# Replacements in an antibody Fv modelled against a cytochrome b5 heme-binding domain

The target was a cytochrome b5 heme-binding domain-containing protein from Alveolata.

Target sequence: MSQKSYTAAEVAAHNAEGDCWVIIGDEVYDVTEFLPDHPGGKKAILLFAGKDATEEFDMLHERRVIKKYAPKAHKGKLAKGDERFVDKWLLSLRFISLAASTFYI

Starting Fv, numbered sequentially along each chain: VH: QVQLQESGPGLVAPSQSLSITCTVSGFPFTFIILNWVRQPPGKGLEWLGMIAEFGRTKYNSALKSRLSISKDNSKSQVFLKMNSLHTDDTARYYCARFYDFILDYWGQGTTVTVSS VL: DIVLTQSPASLSASVGETVTITCRASGNTSKLFAWYQQKQGKSPQLLVYYVSERADGVPSRFSGSGSGTQYSLKINSLQPDDFGSYYCQHRLGVQTFGGGTKLEIK

The two are predicted to dock like this:
């Protein structure tokens, strides 16, 4: 496996049918060439182009299916302190902003 | 073209078990992700559960203790089993294919009546 | 689990009217939101998916919209064939349907 790391921002740049990366767990995948062969539908993957698809993937699949059906897709690891954590913090900011509009801050 | 056909017992007594079969054609069965949905007479749709392409299942939490979904790849069939039937389990039961995160193909459904 | 609260439960309208059916989710969805149409005695059929994408063969007078917790199906210029039941659905985690809307001719 490659030891290369990618930030969430780097992955987010690959967000189109002709250039499609996804995050599953702490791993980054280039699924561009796999899209037409995905038995569960191309559009299902494209909804997560450049994004974290972990929850949706794990709902349906075991992680080992990637090696079996898309063995060339793996790119590397998601970098520590990634924007996925920042995105969760921004999601929490929605609740802080609501609290600030009432009593908090 | 994908086709789904349910077959079931029609009439079943309370406290017994229900078994319904969904037969799949027109799609590679190994990769089918199939959902069960029921509809009591005059009421809305209720999702029961699903089975994924390698046998992973998920169930409606309110019904989970009574439900079992399994499949037989050699027959291209998915099975719904429900134990400890009540008259409230009277419904039309559907199977539907999950594809692109939607239920795009539905069977015609089979009616099961739970009555003495 | 996400609970879908669909309103109204029933609706009477005339041919040519415009109607809106709403669905409120108890938590945010990830655009995995669909609408189904069910005519009397028939299986449900996909109408709109991914919030706003029409299924094949669905007329442009049907439109879906929404984000976060609020979703709507709008039917412009009702036709006789549009009367029946409508269900919203969310596909994140445990799959749920809204309670349904029965659209009847006035």
């Amino acid at each position: 496996m490659s030891q290369k790391s990618y930030t969430a921002a780097e992955v987010a740049a690959h967000n189109a049918e002709g250039d499609c990366w996804v995050i599953i767990g702490d791993e980054v995948y280039d699924v561009t060439e796999f899209l037409p062969d995905h038995p569960g539908g191309k559009k299902a993957i494209l909804l997560f182009a450049g994004k974290d698809a972990t929850e949706e993937f794990d709902m349906l699949h075991e992680r080992r299916v990637i090696k079996k059906y898309a063995p060339k897709a793996h790119k590397g690891k998601l970098a520590k302190g990634d924007e996925r954590f920042v995105d969760k913090w921004l999601l929490s900011l929605r609740f802080i902003s609501l609290a600030a509009s009432t009593f908090y801050i | 073209q994908v086709q789904l056909q349910e077959s079931g017992p029609g009439l079943v007594a309370p406290s017994q078990s229900l078994s319904i079969t969904c037969t799949v054609s027109g799609f590679p069965f190994t990769f089918i992700i199939l959902n069960w949905v029921r509809q009591p007479p005059g009421k809305g749709l209720e999702w029961l559960g699903m089975i994924a392409e390698f046998g992973r299942t998920k169930y409606n939490s309110a019904l989970k203790s009574r439900l079992s979904i399994s499949k037989d790849n050699s027959k291209s069939q998915v099975f719904l089993k429900m134990n400890s039937l009540h008259t409230d389990d009277t419904a039309r039961y559907y199977c539907a294919r999950f594809y692109d995160f939607i239920l795009d193909y539905w069977g015609q459904g089979t009616t099961v009546t739970v009555s003495s | 689990d996400i609970v879908l609260t669909q309103s109204p439960a029933s609706l009477s309208a005339s041919v040519g009217e415009t109607v809106t059916i709403t669905c409120r989710a108890s938590g945010n969805t990830s655009k995995l939101f669909a609408w189904y149409q069910q005519k009397q005695g028939k299986s449900p059929q996909l109408l709109v998916y991914y919030v706003s994408e029409r299924a094949d063969g669905v007329p442009s007078r049907f439109s879906g919209s929404g984000s976060g917790t609020q979703y709507s199906l709008k039917i412009n210029s009702l036709q006789p064939d549009d009367f029946g039941s409508y269900y919203c659905q969310h596909r994140l985690g445990v799959q749920t349907f809204g309670g349904g809307t029965k659209l009847e001719i006035k």

All structures and outcomes below were computed rather than measured, and real binding may differ.

## Round 1

VH F31G/F101Y probably impaired binding severely. VH Phe31, in CDR-H1, had packed against target Pro39 and Tyr69, whereas glycine only grazed Pro39. In CDR-H3, VH Tyr101 kept the phenylalanine's contacts with target Ala44, Phe48 and Glu56 but lost Leu60. Either the missing ring or a hydroxyl in a largely nonpolar site could have been responsible. The starting design remained the parent.

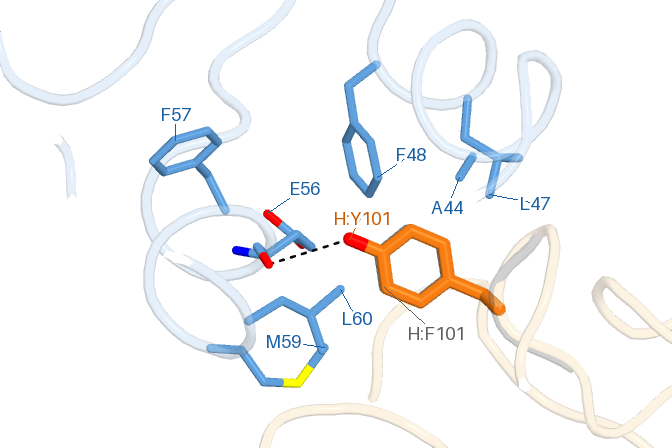
VH F101Y near target Ala44, Phe48, Glu56 and Leu60, with the old side chain gray, the new one orange and target residues blue. The close-ups each come from a single predicted structure, whose polar contacts are dashed; the text goes by what most predictions agree on, which may be fewer bonds.

## Round 2

With VH F98L included, the binder was predicted to outbind the parent. VH Phe98, in CDR-H3, had packed against target Leu60, which leucine only brushed. VH Arg56 now packed on Leu60 and gave up its hydrogen bond to the target His61 backbone. A smaller side chain that was still nonpolar may have eased the fit around Leu60. This design became the parent.

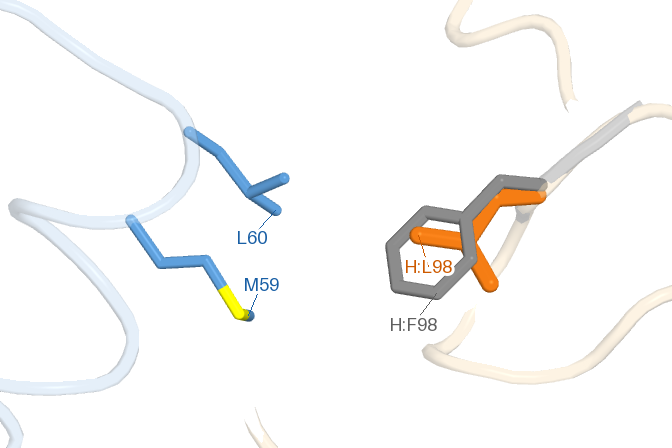
VH F98L beside target Met59 and Leu60.

## Round 3

For VH R56K/VL L92F, the modelled interface was about as favorable as the parent's. In CDR-H2, VH Lys56 preserved the arginine's positive charge and hydrogen bond to the target Asp58 backbone, but not its packing on Leu60. In CDR-L3, VL Leu92 had skimmed target Glu56 and Met59, while phenylalanine packed on Glu55 and Met59. The changes may have been individually neutral or may have offset each other. Neither was kept.

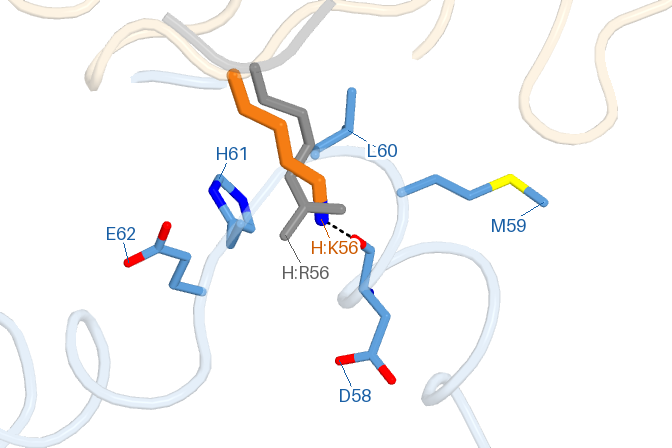
VH R56K near target Asp58, Leu60 and His61.

## Round 4

The binder bearing VH L98Q underperformed the parent in the prediction. Glutamine touched target Leu60 as lightly as leucine had, and VH Ala52 gained packing on that residue, so the contacts did not explain the decline. A polar amide may have been poorly suited to this hydrophobic neighborhood. VH Leu98 was retained.

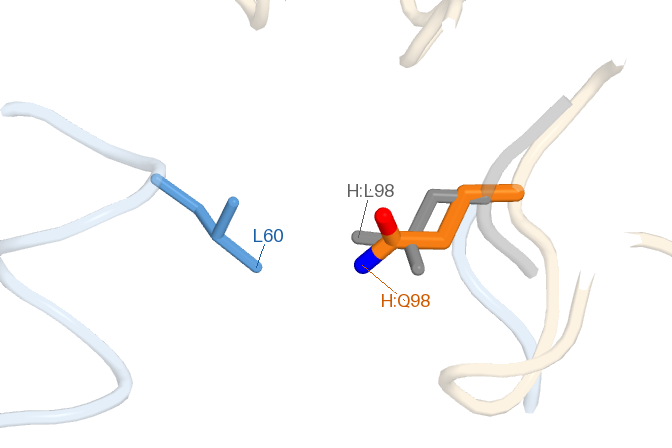
VH L98Q beside target Leu60.

## Round 5

With VH Y99N/F101Y, predicted binding deteriorated sharply. VH Tyr99, in CDR-H3, had lain across the target loop of Pro39, Gly40 and Gly41; asparagine packed only on Gly40 and hydrogen-bonded to the Gly41 backbone. VH Tyr101 kept all the phenylalanine's partners, but the intervening VH Asp100 lost its bond to the target Lys42 backbone. New packing by VH Phe27, Glu53 and Arg56 evidently did not compensate. Both sharp declines so far involved VH F101Y, though never alone. The parent was unchanged.

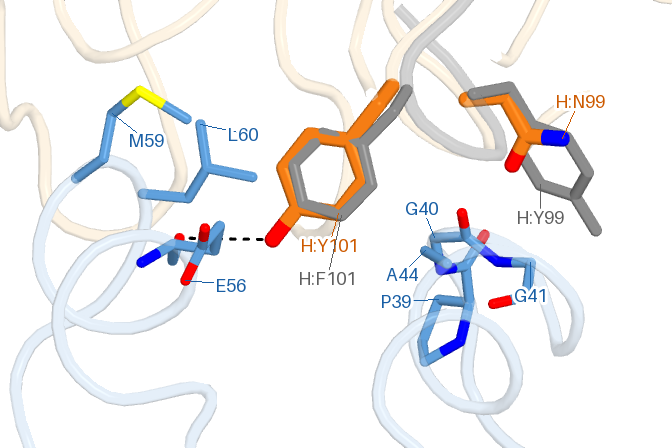
VH Y99N/F101Y near target Pro39, Gly40, Gly41, Ala44 and Leu60.

## Round 6

VH R56T/D100Y probably weakened binding greatly. In the parent, VH Arg56 bonded to the target Asp58 backbone and packed on Leu60. VH Asp100, in CDR-H3, packed on target Gly41 and Lys43, formed a backbone-to-backbone hydrogen bond with Gly40, and bonded to the backbone of Lys42, Lys43 and Ala44. The variant could not be placed reliably on the target, so its contacts were unknown. Altering two polar anchors at once was a plausible cause. The pair was discarded.

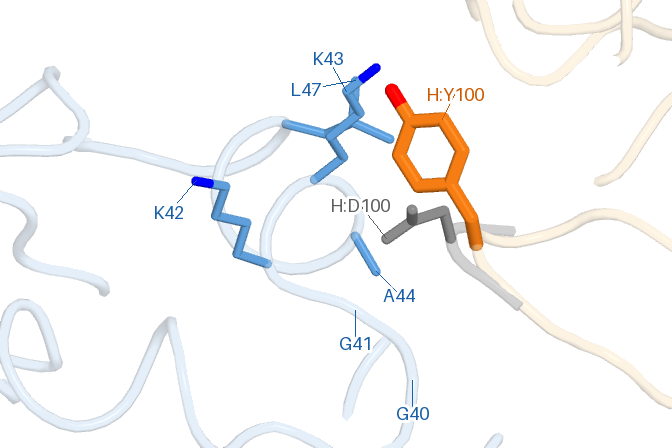
VH D100Y with target Gly40, Gly41, Lys42, Lys43 and Ala44.

## Round 7

With VH F27S/F31W present, the binder was expected to fall short of the parent. VH Phe27, in CDR-H1, had grazed target Pro39, while serine made no consistent target contact. VH Trp31 packed on target Pro39 and Tyr69 as phenylalanine had, so the larger ring added no partners. The cost may have come from the lost ring at VH 27, the extra bulk at VH 31, or both. Neither was kept.

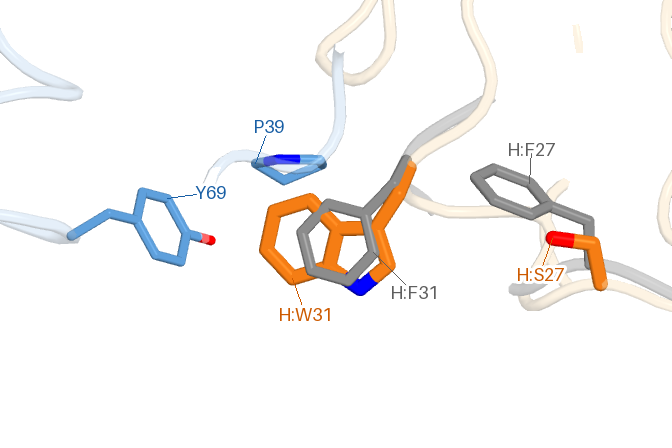
VH F27S/F31W near target Pro39 and Tyr69, with the old binder laid onto the new pose.

## Round 8

For VH Y99W, the predicted interface was much poorer than the parent's. Tryptophan packed on target Pro39, Gly40 and Gly41 just as tyrosine had, leaving the result unexplained by contacts. Glycines expose the backbone to close approach by a flat ring, and this loop may have suited the particular size and shape of tyrosine. VH Tyr99 stayed.

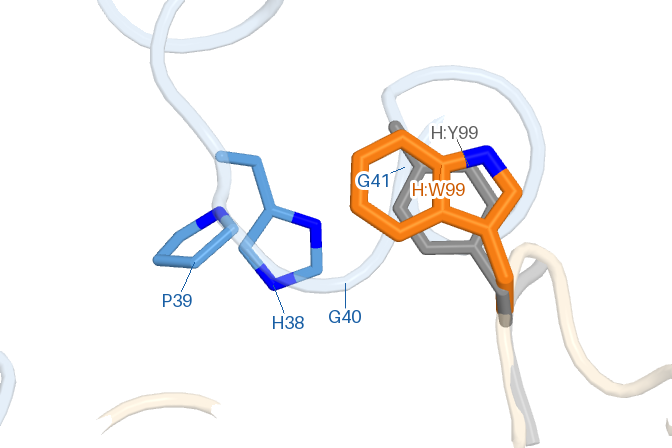
VH Y99W against target Pro39, Gly40 and Gly41.

## Round 9

The binder bearing VH D100L was predicted to underperform the parent by a wide margin. Leucine packed on target Gly41, Lys43 and Ala44 but lost all the aspartate's hydrogen bonds, while VH Arg56 traded packing on target Leu60 for a bond to the His61 backbone. Target Lys42 to Ala44 begin a helix, where exposed backbone NH groups favor a capping carboxylate. Leucine could not provide such a cap, which likely explained the decline and may also have applied to tyrosine in round 6. VH Asp100 was retained.

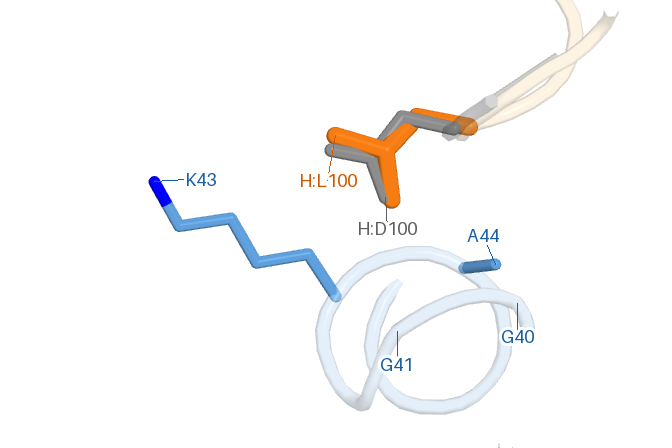
VH D100L near target Gly40, Gly41, Lys43 and Ala44, with the old binder laid onto the new pose.

## Round 10

With VH R56E/VL G93S, computed binding declined. VH Glu56 lost the arginine's contacts with target Asp58 and Leu60 and placed a negative charge near target Glu62. VL Ser93, in CDR-L3, brushed target Met59 as glycine had, and VH Phe101 lost its packing on target Phe48. Charge repulsion was a plausible cause, although the two replacements were not separated. The parent stood.

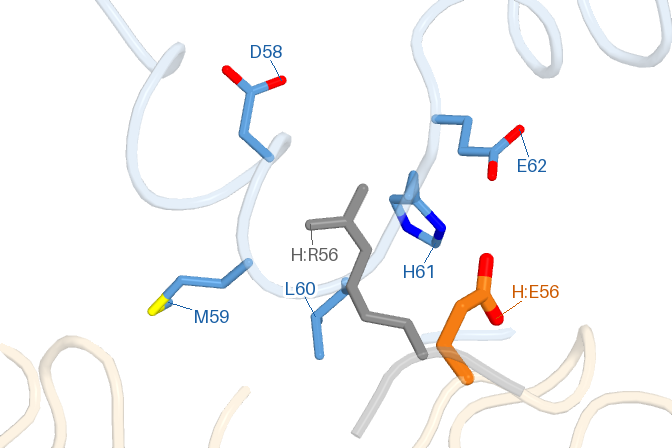
VH R56E near target Asp58, Leu60 and Glu62.

## Round 11

VL R91M probably made little difference to binding. VL Arg91, in CDR-L3, had only skimmed target Leu60, whereas methionine packed on Met59. VH Phe101 again lost contact with target Phe48, so the gain and the loss may have balanced. The replacement was not carried forward.

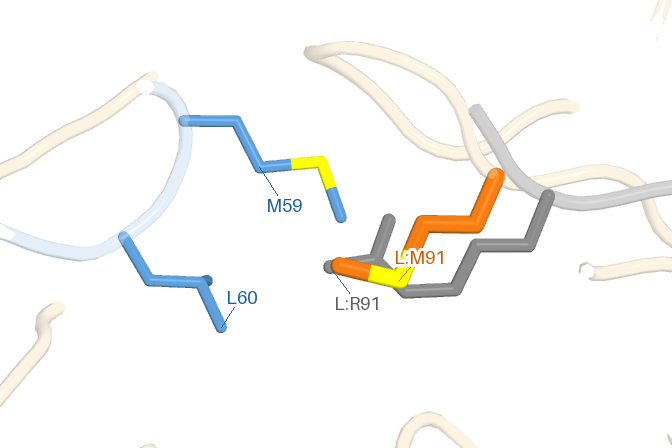
VL R91M beside target Met59 and Leu60.

## Round 12

With VH F31G alone, the binder was expected to track the parent closely. The packing of VH Phe31 on target Pro39 and Tyr69 gave way to a hydrogen bond from the glycine backbone to Tyr69. VH Glu53, in CDR-H2, lost its bond to target His61 but packed on Val65, formed a salt bridge with Lys68 and bonded to Tyr69. VL Tyr50 lost contact with target Leu47. The rearrangement apparently made up for the missing ring. This pointed to VH F101Y as the main liability in round 1, although the parent had since changed. Glycine was not adopted.

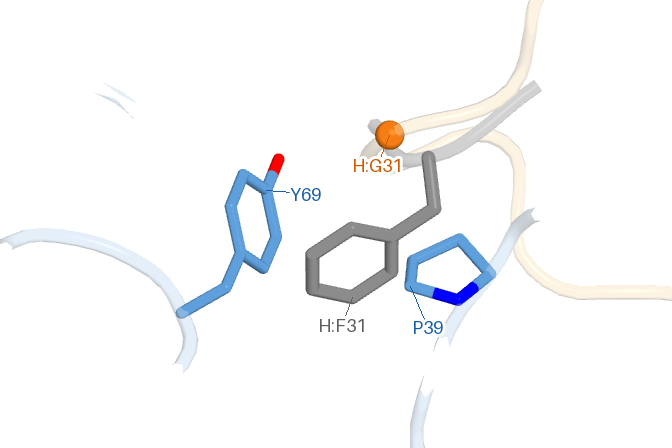
VH F31G near target Pro39 and Tyr69, with the old binder laid onto the new pose.

## Round 13

For VH F27L, the modelled interface was less favorable than the parent's. Like serine in round 7, leucine lost the light contact with target Pro39, while VH Glu53 gained packing on target His61. So marginal a contact hardly explained the decline, and the ring may also have supported the shape of CDR-H1. VH Phe27 stayed.

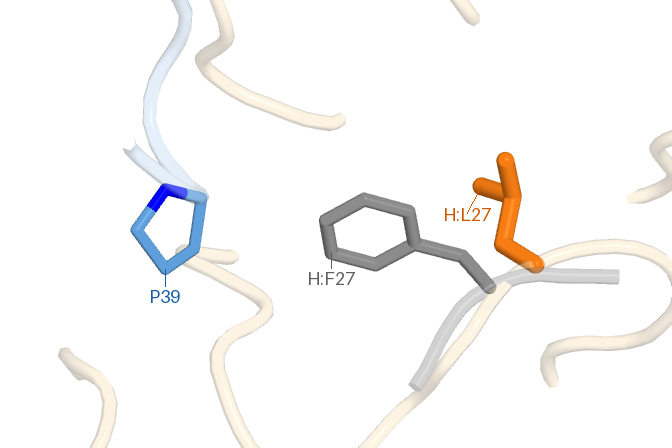
VH F27L near target Pro39.

## Round 14

The binder bearing VH F31V/F54L outperformed the parent in the prediction. VH Val31 kept the packing on target Pro39 and Tyr69. In CDR-H2, VH Leu54 packed on target Arg64 as well as Val65, the phenylalanine's partner. VH Phe27 now packed on target Pro39 and VH Glu53 on Val65, and VH Arg56 regained its bond to the His61 backbone. VH Ile33 and Arg56 lost their packing on target Leu60. Smaller aliphatic side chains may have let both loops settle more closely, but neither replacement could be credited alone. This design became the parent.

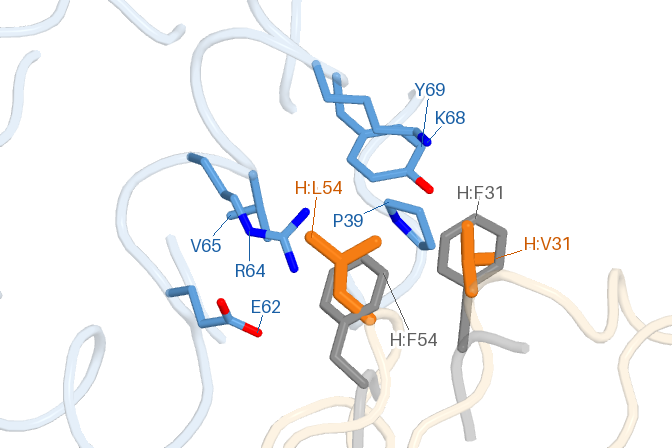
VH F31V/F54L near target Pro39, Arg64, Val65 and Tyr69.

## Round 15

With VH E53Q/VL Y50F, predicted binding fell steeply. VH Gln53 kept the glutamate's hydrogen bond to target His61 but lost its packing on His61 and Val65. In CDR-L2, VL Phe50 packed on target Lys43 and Leu47 as tyrosine had. The contact changes were modest for so large an effect; losing a negative charge near the basic target Arg64 and Lys68, or losing the tyrosine hydroxyl, may have contributed. Neither replacement was kept.

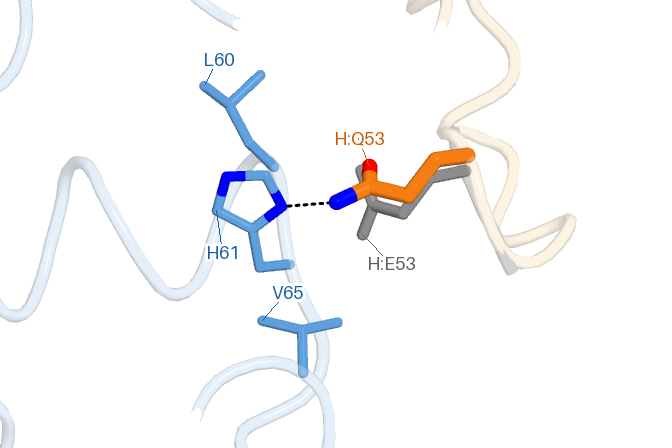
VH E53Q near target Leu60, His61 and Val65.

## Final design and target preferences

The best design came from round 14 and carried VH F31V/F54L/F98L. Its interface was modelled with confidence, and its predicted binding was far better than that of the starting design.

Final Fv: VH: QVQLQESGPGLVAPSQSLSITCTVSGFPFTVIILNWVRQPPGKGLEWLGMIAELGRTKYNSALKSRLSISKDNSKSQVFLKMNSLHTDDTARYYCARLYDFILDYWGQGTTVTVSS VL: DIVLTQSPASLSASVGETVTITCRASGNTSKLFAWYQQKQGKSPQLLVYYVSERADGVPSRFSGSGSGTQYSLKINSLQPDDFGSYYCQHRLGVQTFGGGTKLEIK

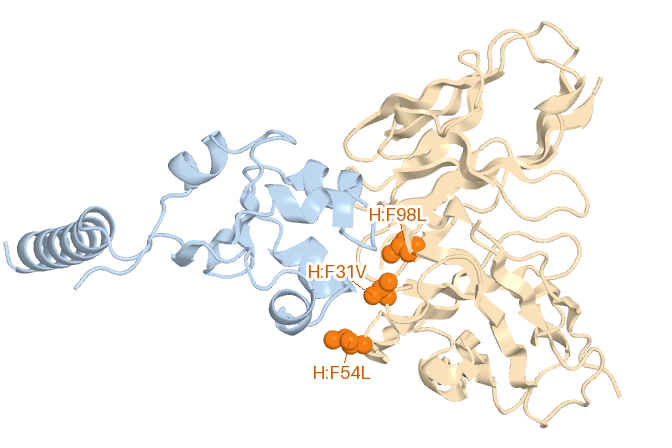
The final complex, with the target pale blue, the binder pale orange and side chains that differ from the start shown as orange spheres.

The predictions favored an interface centered on CDR-H3. VH 99 suited a tyrosine lying over target Pro39 to Gly41, and VH 100 an aspartate capping the helix at target Lys42 to Ala44. VH 101 suited a phenylalanine against target Ala44, Leu47, Phe48 and Leu60, although its only alternative, tyrosine, was never tried alone.

Around this core, the predictions favored moderately sized nonpolar side chains: leucine at VH 98 beside target Leu60 and, as a pair, valine at VH 31 against target Pro39 and Tyr69 with leucine at VH 54 against target Arg64 and Val65. VH 27 did best with its aromatic ring. Paired replacements gave weaker support for a positive charge at VH 56 near target Asp58 and Glu62, and for keeping VH Glu53 beside target His61 and VL Tyr50 against target Lys43 and Leu47. Added packing on target Met59 from CDR-L3 brought no evident gain.

The predictions argued most clearly against removing the carboxylate at VH 100, enlarging the ring at VH 99, placing a polar amide at VH 98 or removing the ring at VH 27. Less certainly, they also disfavored a hydroxyl at VH 101 and a negative charge at VH 56.